# Shaping an antibody against a LexA DNA-binding domain protein

The target is a LexA repressor DNA-binding domain-containing protein from Clostridium symbiosum. The binder is an antibody Fv.

Target sequence: MKTKETVKQVIVDYIQEYDYAPSIREIADIAYCAQSTAHQYVRELLRSGELETSHPGMPRALRLPERRYRIDSRALKEVIVGLAGCDGEDDYARGWDDAFEAIMRAMDKMRI

Starting design: VH: DVQLQESGPGLVKPSQSLSLTCTVTGYSISSGGPWNWIRQFPGNELEWMGYILSNGVTNYNPSLKSRISITRDTSKNQFFLQLNPVTTEDTATYYCARLDLKSRILAYWGQGTLVTVSA VL: DIKMTQSPSLMSASPGEKVTMTCSASSSGDYSYWYQQKPRSSPKPWIYLTSNLASGVPARFSGSGSGTSYSLTISSMEAEDAATYYCQQNFPGQLTFGAGTKLEIK

The site is mostly helical, running from Thr6 to Tyr18 and from Arg25 to Ala31, with Tyr32 in the adjoining loop. Binder residues carry H: (heavy chain) or L: (light chain), target residues have no prefix, and numbering is sequential along each chain. All structures and outcomes here come from prediction, not measurement.

## The heavy-chain loops and their light-chain neighbor

The first variant pairs H:S31R with H:L53Y. H:Ser31 only grazes Gln16, while H:Leu53 rests on Thr6, Gln9 and Val10. Could these mutations cost the binder some of its grip?

Result: No, the predicted grip stays about the same, and neither is kept. H:Arg31 still grazes Gln16. H:Tyr53 adds contact with Ile30 and a hydrogen bond to Asp13, but hydrogen bonds lost nearby may offset the gains.

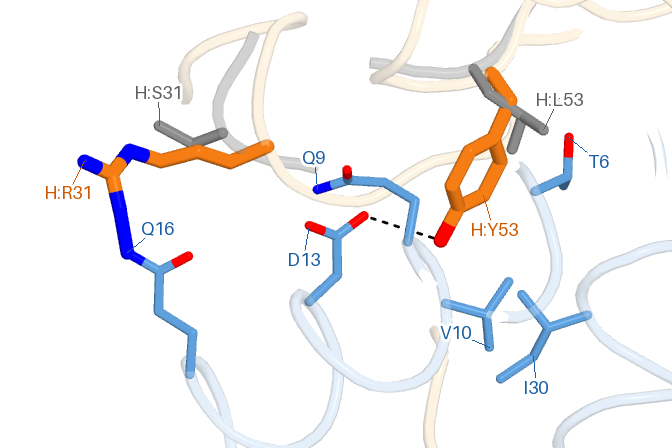
H:L53Y and H:S31R near Gln9, Asp13, Gln16 and Ile30, with old side chains overlaid in gray, new ones in orange and target residues in blue. Each close-up shows one of several predicted models, with close polar atoms joined by dashes; the description keeps to bonds found in a majority of the models.

The same serine and leucine now change differently. How would you rate H:S31T with H:L53K: helps, hurts or neutral?

Result: It hurts predicted binding greatly, and no reliable pose emerges. Burying a charge against Val10 may be costly, though the two mutations are not separated.

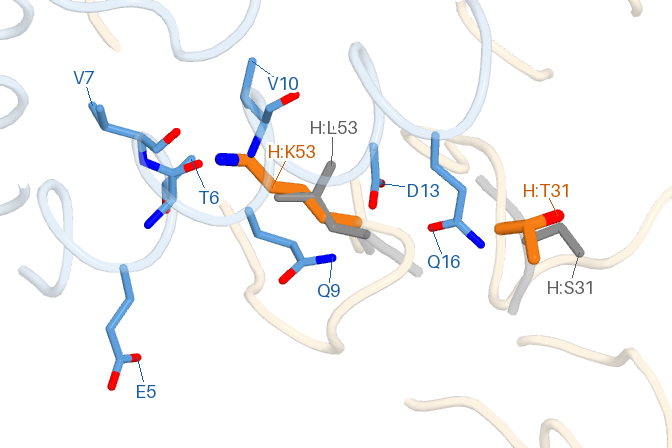
H:L53K and H:S31T overlaid on the earlier pose, near Thr6, Gln9, Val10 and Gln16.

H:S31Y replaces that serine again, alongside H:K102Y. H:Lys102 lies against Tyr18, bonds to it through the backbone and also hydrogen-bonds to Tyr20. Is this a gain-of-affinity pair?

Result: No, predicted affinity falls. H:Tyr31 reaches Arg70, and H:Tyr102 holds Tyr18 but loses Tyr20. Losses elsewhere, including the salt bridge from L:Asp30 to Arg25, may contribute.

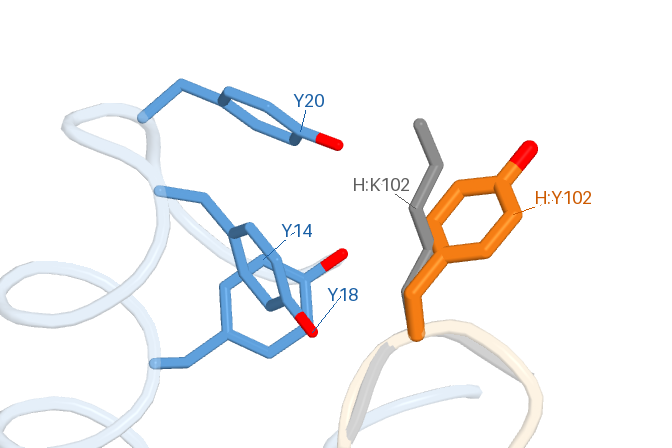
H:K102Y with Tyr14, Tyr18 and Tyr20, the old binder overlaid on the new pose.

H:Leu101 nestles among Asp13, Tyr14, Tyr18 and Ile30, and L:Asn90 touches Tyr32. Is H:L101Y with L:N90D likely to strengthen binding?

Result: No, it is expected to weaken it sharply, and the pose is uncertain. Tyrosine may crowd the leucine's pocket, or aspartate may repel nearby Asp29.

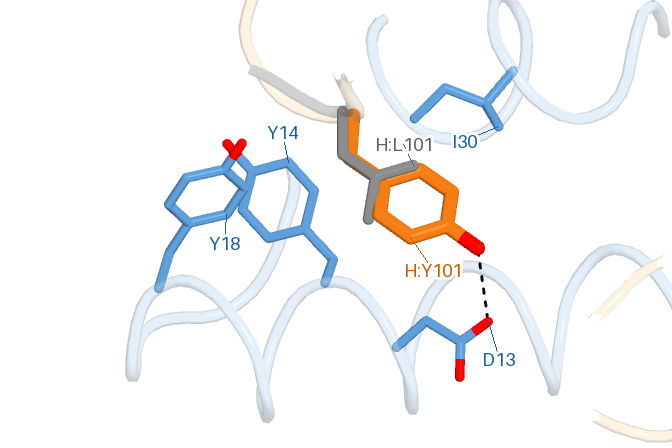
H:L101Y among Asp13, Tyr14, Tyr18 and Ile30.

In CDR-H2, H:Tyr51 hydrogen-bonds to the Ile30 backbone and leans on Tyr32, while H:Asn55 bonds to Gln9. Would you keep or drop a variant with H:Y51R and H:N55Y?

Result: Keep it; predicted binding improves, and it replaces the starting design as the running best. H:Arg51 retains both contacts and adds a hydrogen bond to Tyr32. H:Tyr55 spreads across Gln9, Val12 and Gln16, bonding to both glutamines. Either mutation could supply the gain.

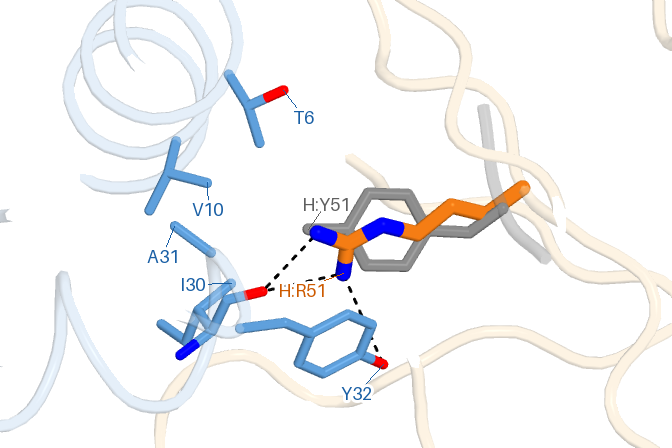
H:Y51R beside Ile30, Ala31 and Tyr32.

## The light chain around Asp29 and Tyr32

In the running best, L:Tyr33 hydrogen-bonds to Asp29, and L:Gln94 just brushes Tyr32. How does a variant with L:Y33T and L:Q94L bind by comparison?

Result: It is predicted to bind about equally and is not carried forward. L:Thr33 makes no lasting contact, and L:Leu94 remains marginal, so this bond to Asp29 appears dispensable.

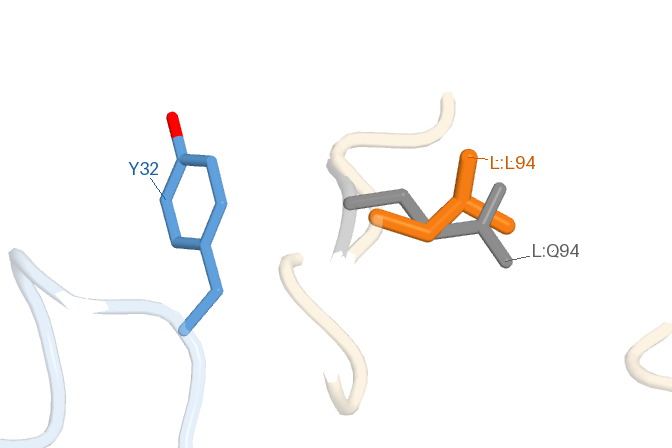
L:Q94L beside Tyr32.

L:Asn90, in CDR-L3, now hydrogen-bonds to Asp29 as well as touching Tyr32. Could L:N90R cost the binder some grip?

Result: Yes, the modelled grip loosens drastically, leaving no dependable pose. Arginine might seem a natural partner for Asp29, but it is probably too long for this spot.

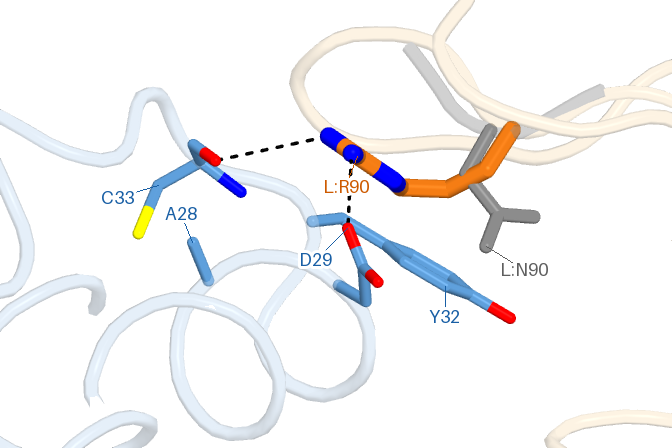
L:N90R with Ala28, Asp29, Tyr32 and Cys33.

H:Asp100 makes only glancing contact with Tyr18, and L:Gly93 shares a backbone-to-backbone hydrogen bond with Tyr32. Does H:D100L with L:G93S help, hurt or make no difference?

Result: It hurts predicted binding. Both positions keep their contacts, and only the packing of H:Tyr27 against Glu17 disappears, so the contacts leave the decline largely unexplained.

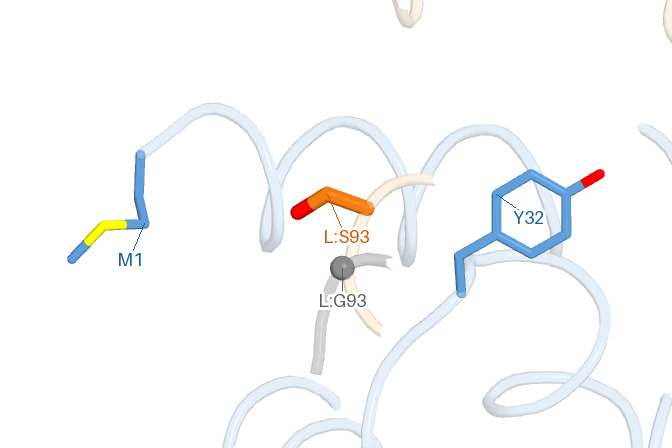
L:G93S near Met1 and Tyr32.

## CDR-H2 and CDR-L3

H:Y55N restores asparagine where tyrosine covers Gln9, Val12 and Gln16, and H:V57T replaces a valine touching Gln9. Does this pair gain affinity?

Result: Yes, computed affinity improves, making this the running best. H:Asn55 and H:Ser54 both hydrogen-bond to Gln9, and H:Thr57 meets Lys2. Small polar residues may suit this stretch, though neither mutation is tested alone.

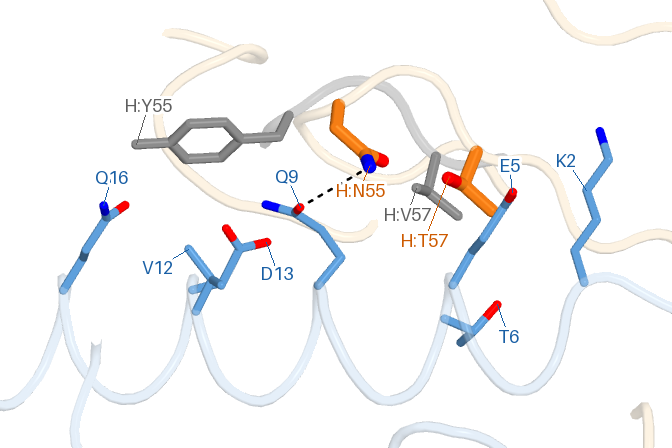
H:Y55N and H:V57T near Lys2, Gln9, Val12 and Gln16.

L:Leu95 sits against Tyr32. Is L:L95P likely to strengthen binding?

Result: Yes, stronger binding is predicted, and the mutation is kept. L:Pro95 still touches Tyr32, while L:Pro92 reaches Cys33 and L:Asp30 hydrogen-bonds to Gln35. A more compact side chain may let the light chain settle better.

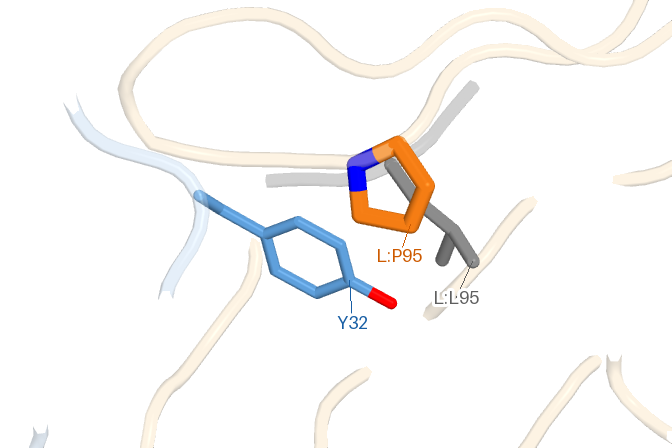
L:L95P beside Tyr32.

## The Tyr18 pocket and the surroundings of Tyr32

H:Thr58 has no regular target partner, while H:Leu101 fills the pocket of Asp13, Tyr14, Tyr18 and Ile30. Would you keep or drop H:T58S with H:L101F?

Result: Drop it; predicted binding suffers. H:Ser58 gains a backbone bond to Lys2, and H:Phe101 touches the same pocket residues. However, H:Lys102 loses its backbone bond to Tyr18 and H:Arg104 its salt bridge to Glu26, perhaps because the ring nudges CDR-H3 aside.

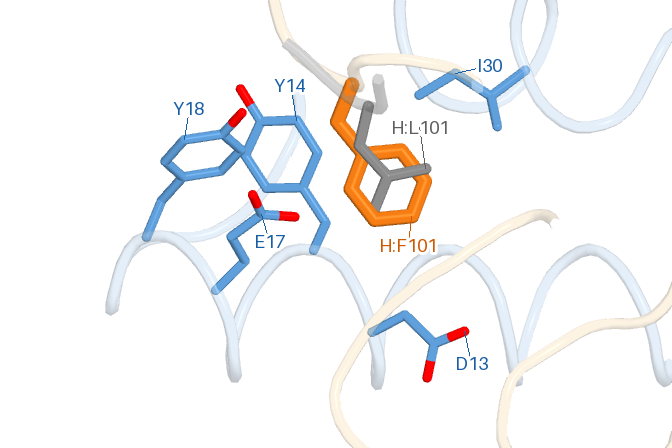
H:L101F among Asp13, Tyr14, Tyr18 and Ile30.

H:Asn59, in CDR-H2, hydrogen-bonds to Thr6. How does the H:N59K variant compare with the running best?

Result: It is predicted to bind far more weakly, without a trustworthy pose. Lysine may be too long to reproduce that bond, and it adds positive charge to a loop already carrying H:Arg51.

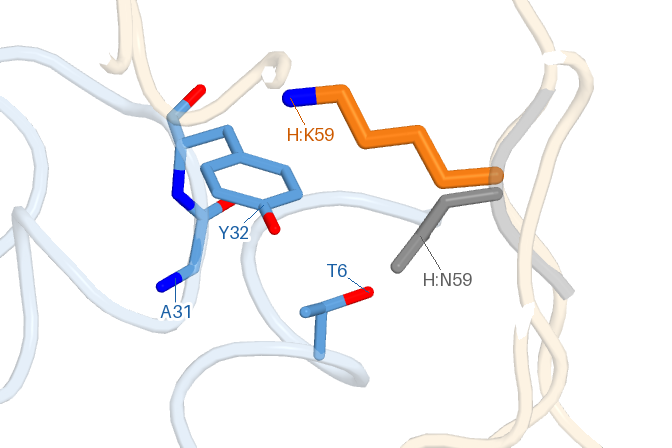
H:N59K overlaid on the earlier pose, near Thr6, Ala31 and Tyr32.

H:Lys102 holds Tyr18, and L:Asn90 contacts Asp29 and Tyr32. Could H:K102F with L:N90G loosen the grip?

Result: Yes, the predicted grip loosens greatly. The binder adopts a different pose in which neither new residue keeps a stable contact. Removing the asparagine side chain is a plausible cause, but the phenylalanine may share the blame.

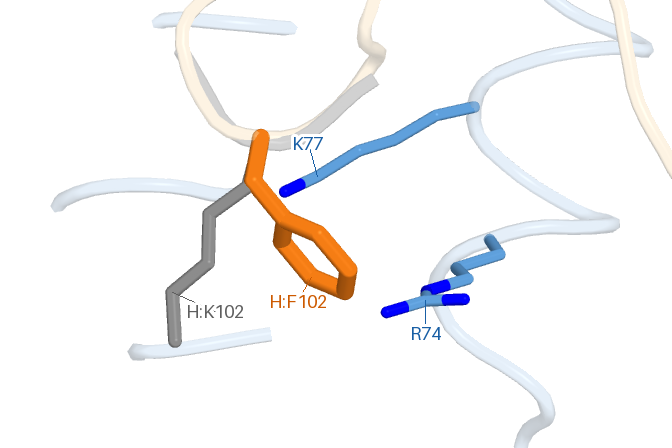
H:K102F with Arg74 and Lys77, the old binder overlaid on the new pose.

H:L101T changes only the leucine lying among Asp13, Tyr14, Tyr18 and Ile30. Is it helpful, harmful or neutral?

Result: It is very harmful to predicted binding, and no pose is convincing. Threonine is shorter and more polar, so it probably leaves this largely hydrophobic pocket underfilled.

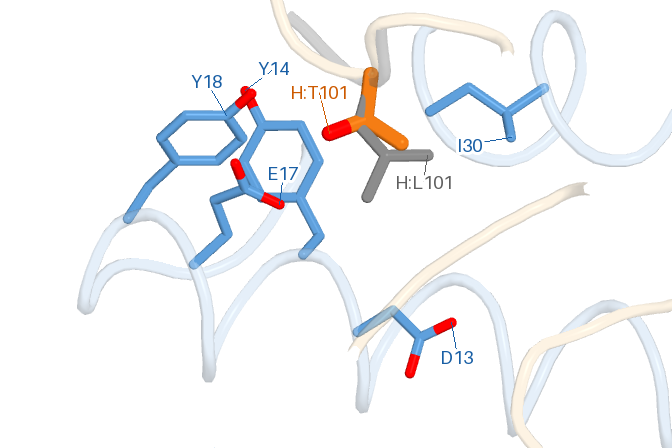
H:L101T overlaid on the earlier pose, among Asp13, Tyr14, Tyr18 and Ile30.

L:P95A replaces the proline resting on Tyr32. Is it a gain-of-affinity mutation?

Result: No, predicted affinity is essentially unchanged, and proline stays. L:Ala95 still touches Tyr32, although L:Pro92 loses Cys33. Small size therefore seems to matter more than the proline ring or that extra contact.

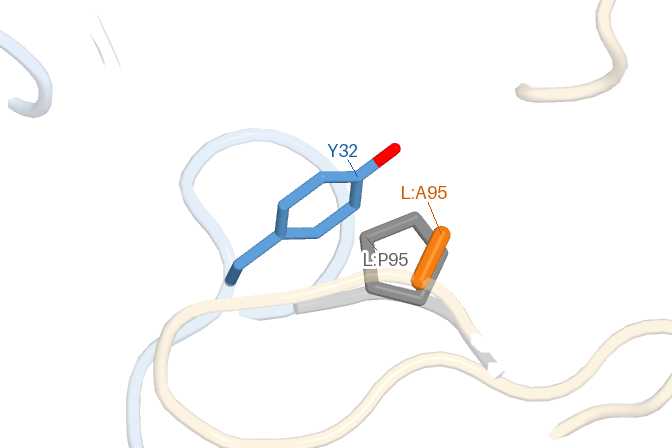
L:P95A beside Tyr32.

## The whole interface

The overall best design carries H:Y51R, H:V57T and L:L95P. It has a confidently modelled interface and is predicted to bind far better than the start.

Final design: VH: DVQLQESGPGLVKPSQSLSLTCTVTGYSISSGGPWNWIRQFPGNELEWMGRILSNGTTNYNPSLKSRISITRDTSKNQFFLQLNPVTTEDTATYYCARLDLKSRILAYWGQGTLVTVSA VL: DIKMTQSPSLMSASPGEKVTMTCSASSSGDYSYWYQQKPRSSPKPWIYLTSNLASGVPARFSGSGSGTSYSLTISSMEAEDAATYYCQQNFPGQPTFGAGTKLEIK

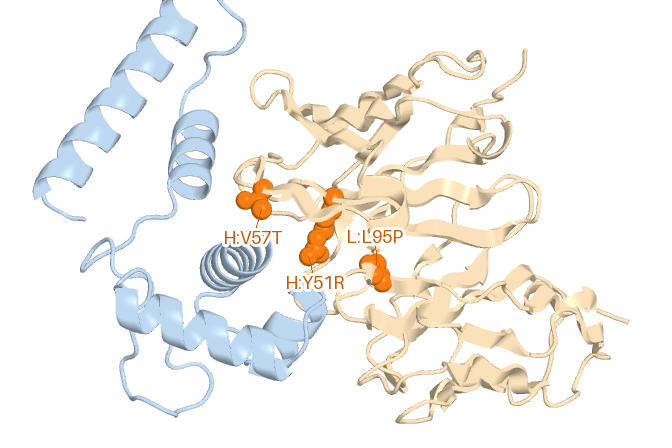
The final complex, with the target in pale blue, the binder in pale orange and the side chains from H:Y51R, H:V57T and L:L95P as orange spheres.

The predictions favor leucine at H:101 for the pocket by Tyr14, Tyr18 and Ile30, and short, neutral asparagines at L:90 for Asp29 and H:59 for Thr6. A single mutation at any of these three can be very costly.

Around Tyr32, they favor a compact proline or alanine at L:95. Arginine at H:51 and small polar residues at H:55 and H:57 also fare well, though only paired mutations support them. The best model retains salt bridges from H:Arg98 to Glu17 and from H:Arg104 to Glu26 and Asp29, plus backbone bonds from L:Gly93 to Tyr32 and H:Lys102 to Tyr18.

The predictions argue against threonine at H:101 and, less certainly, against aromatic rings at H:101 or H:102 and lysine at H:53. Despite the site's acidic residues, they also disfavor long, positively charged side chains at H:59 and L:90.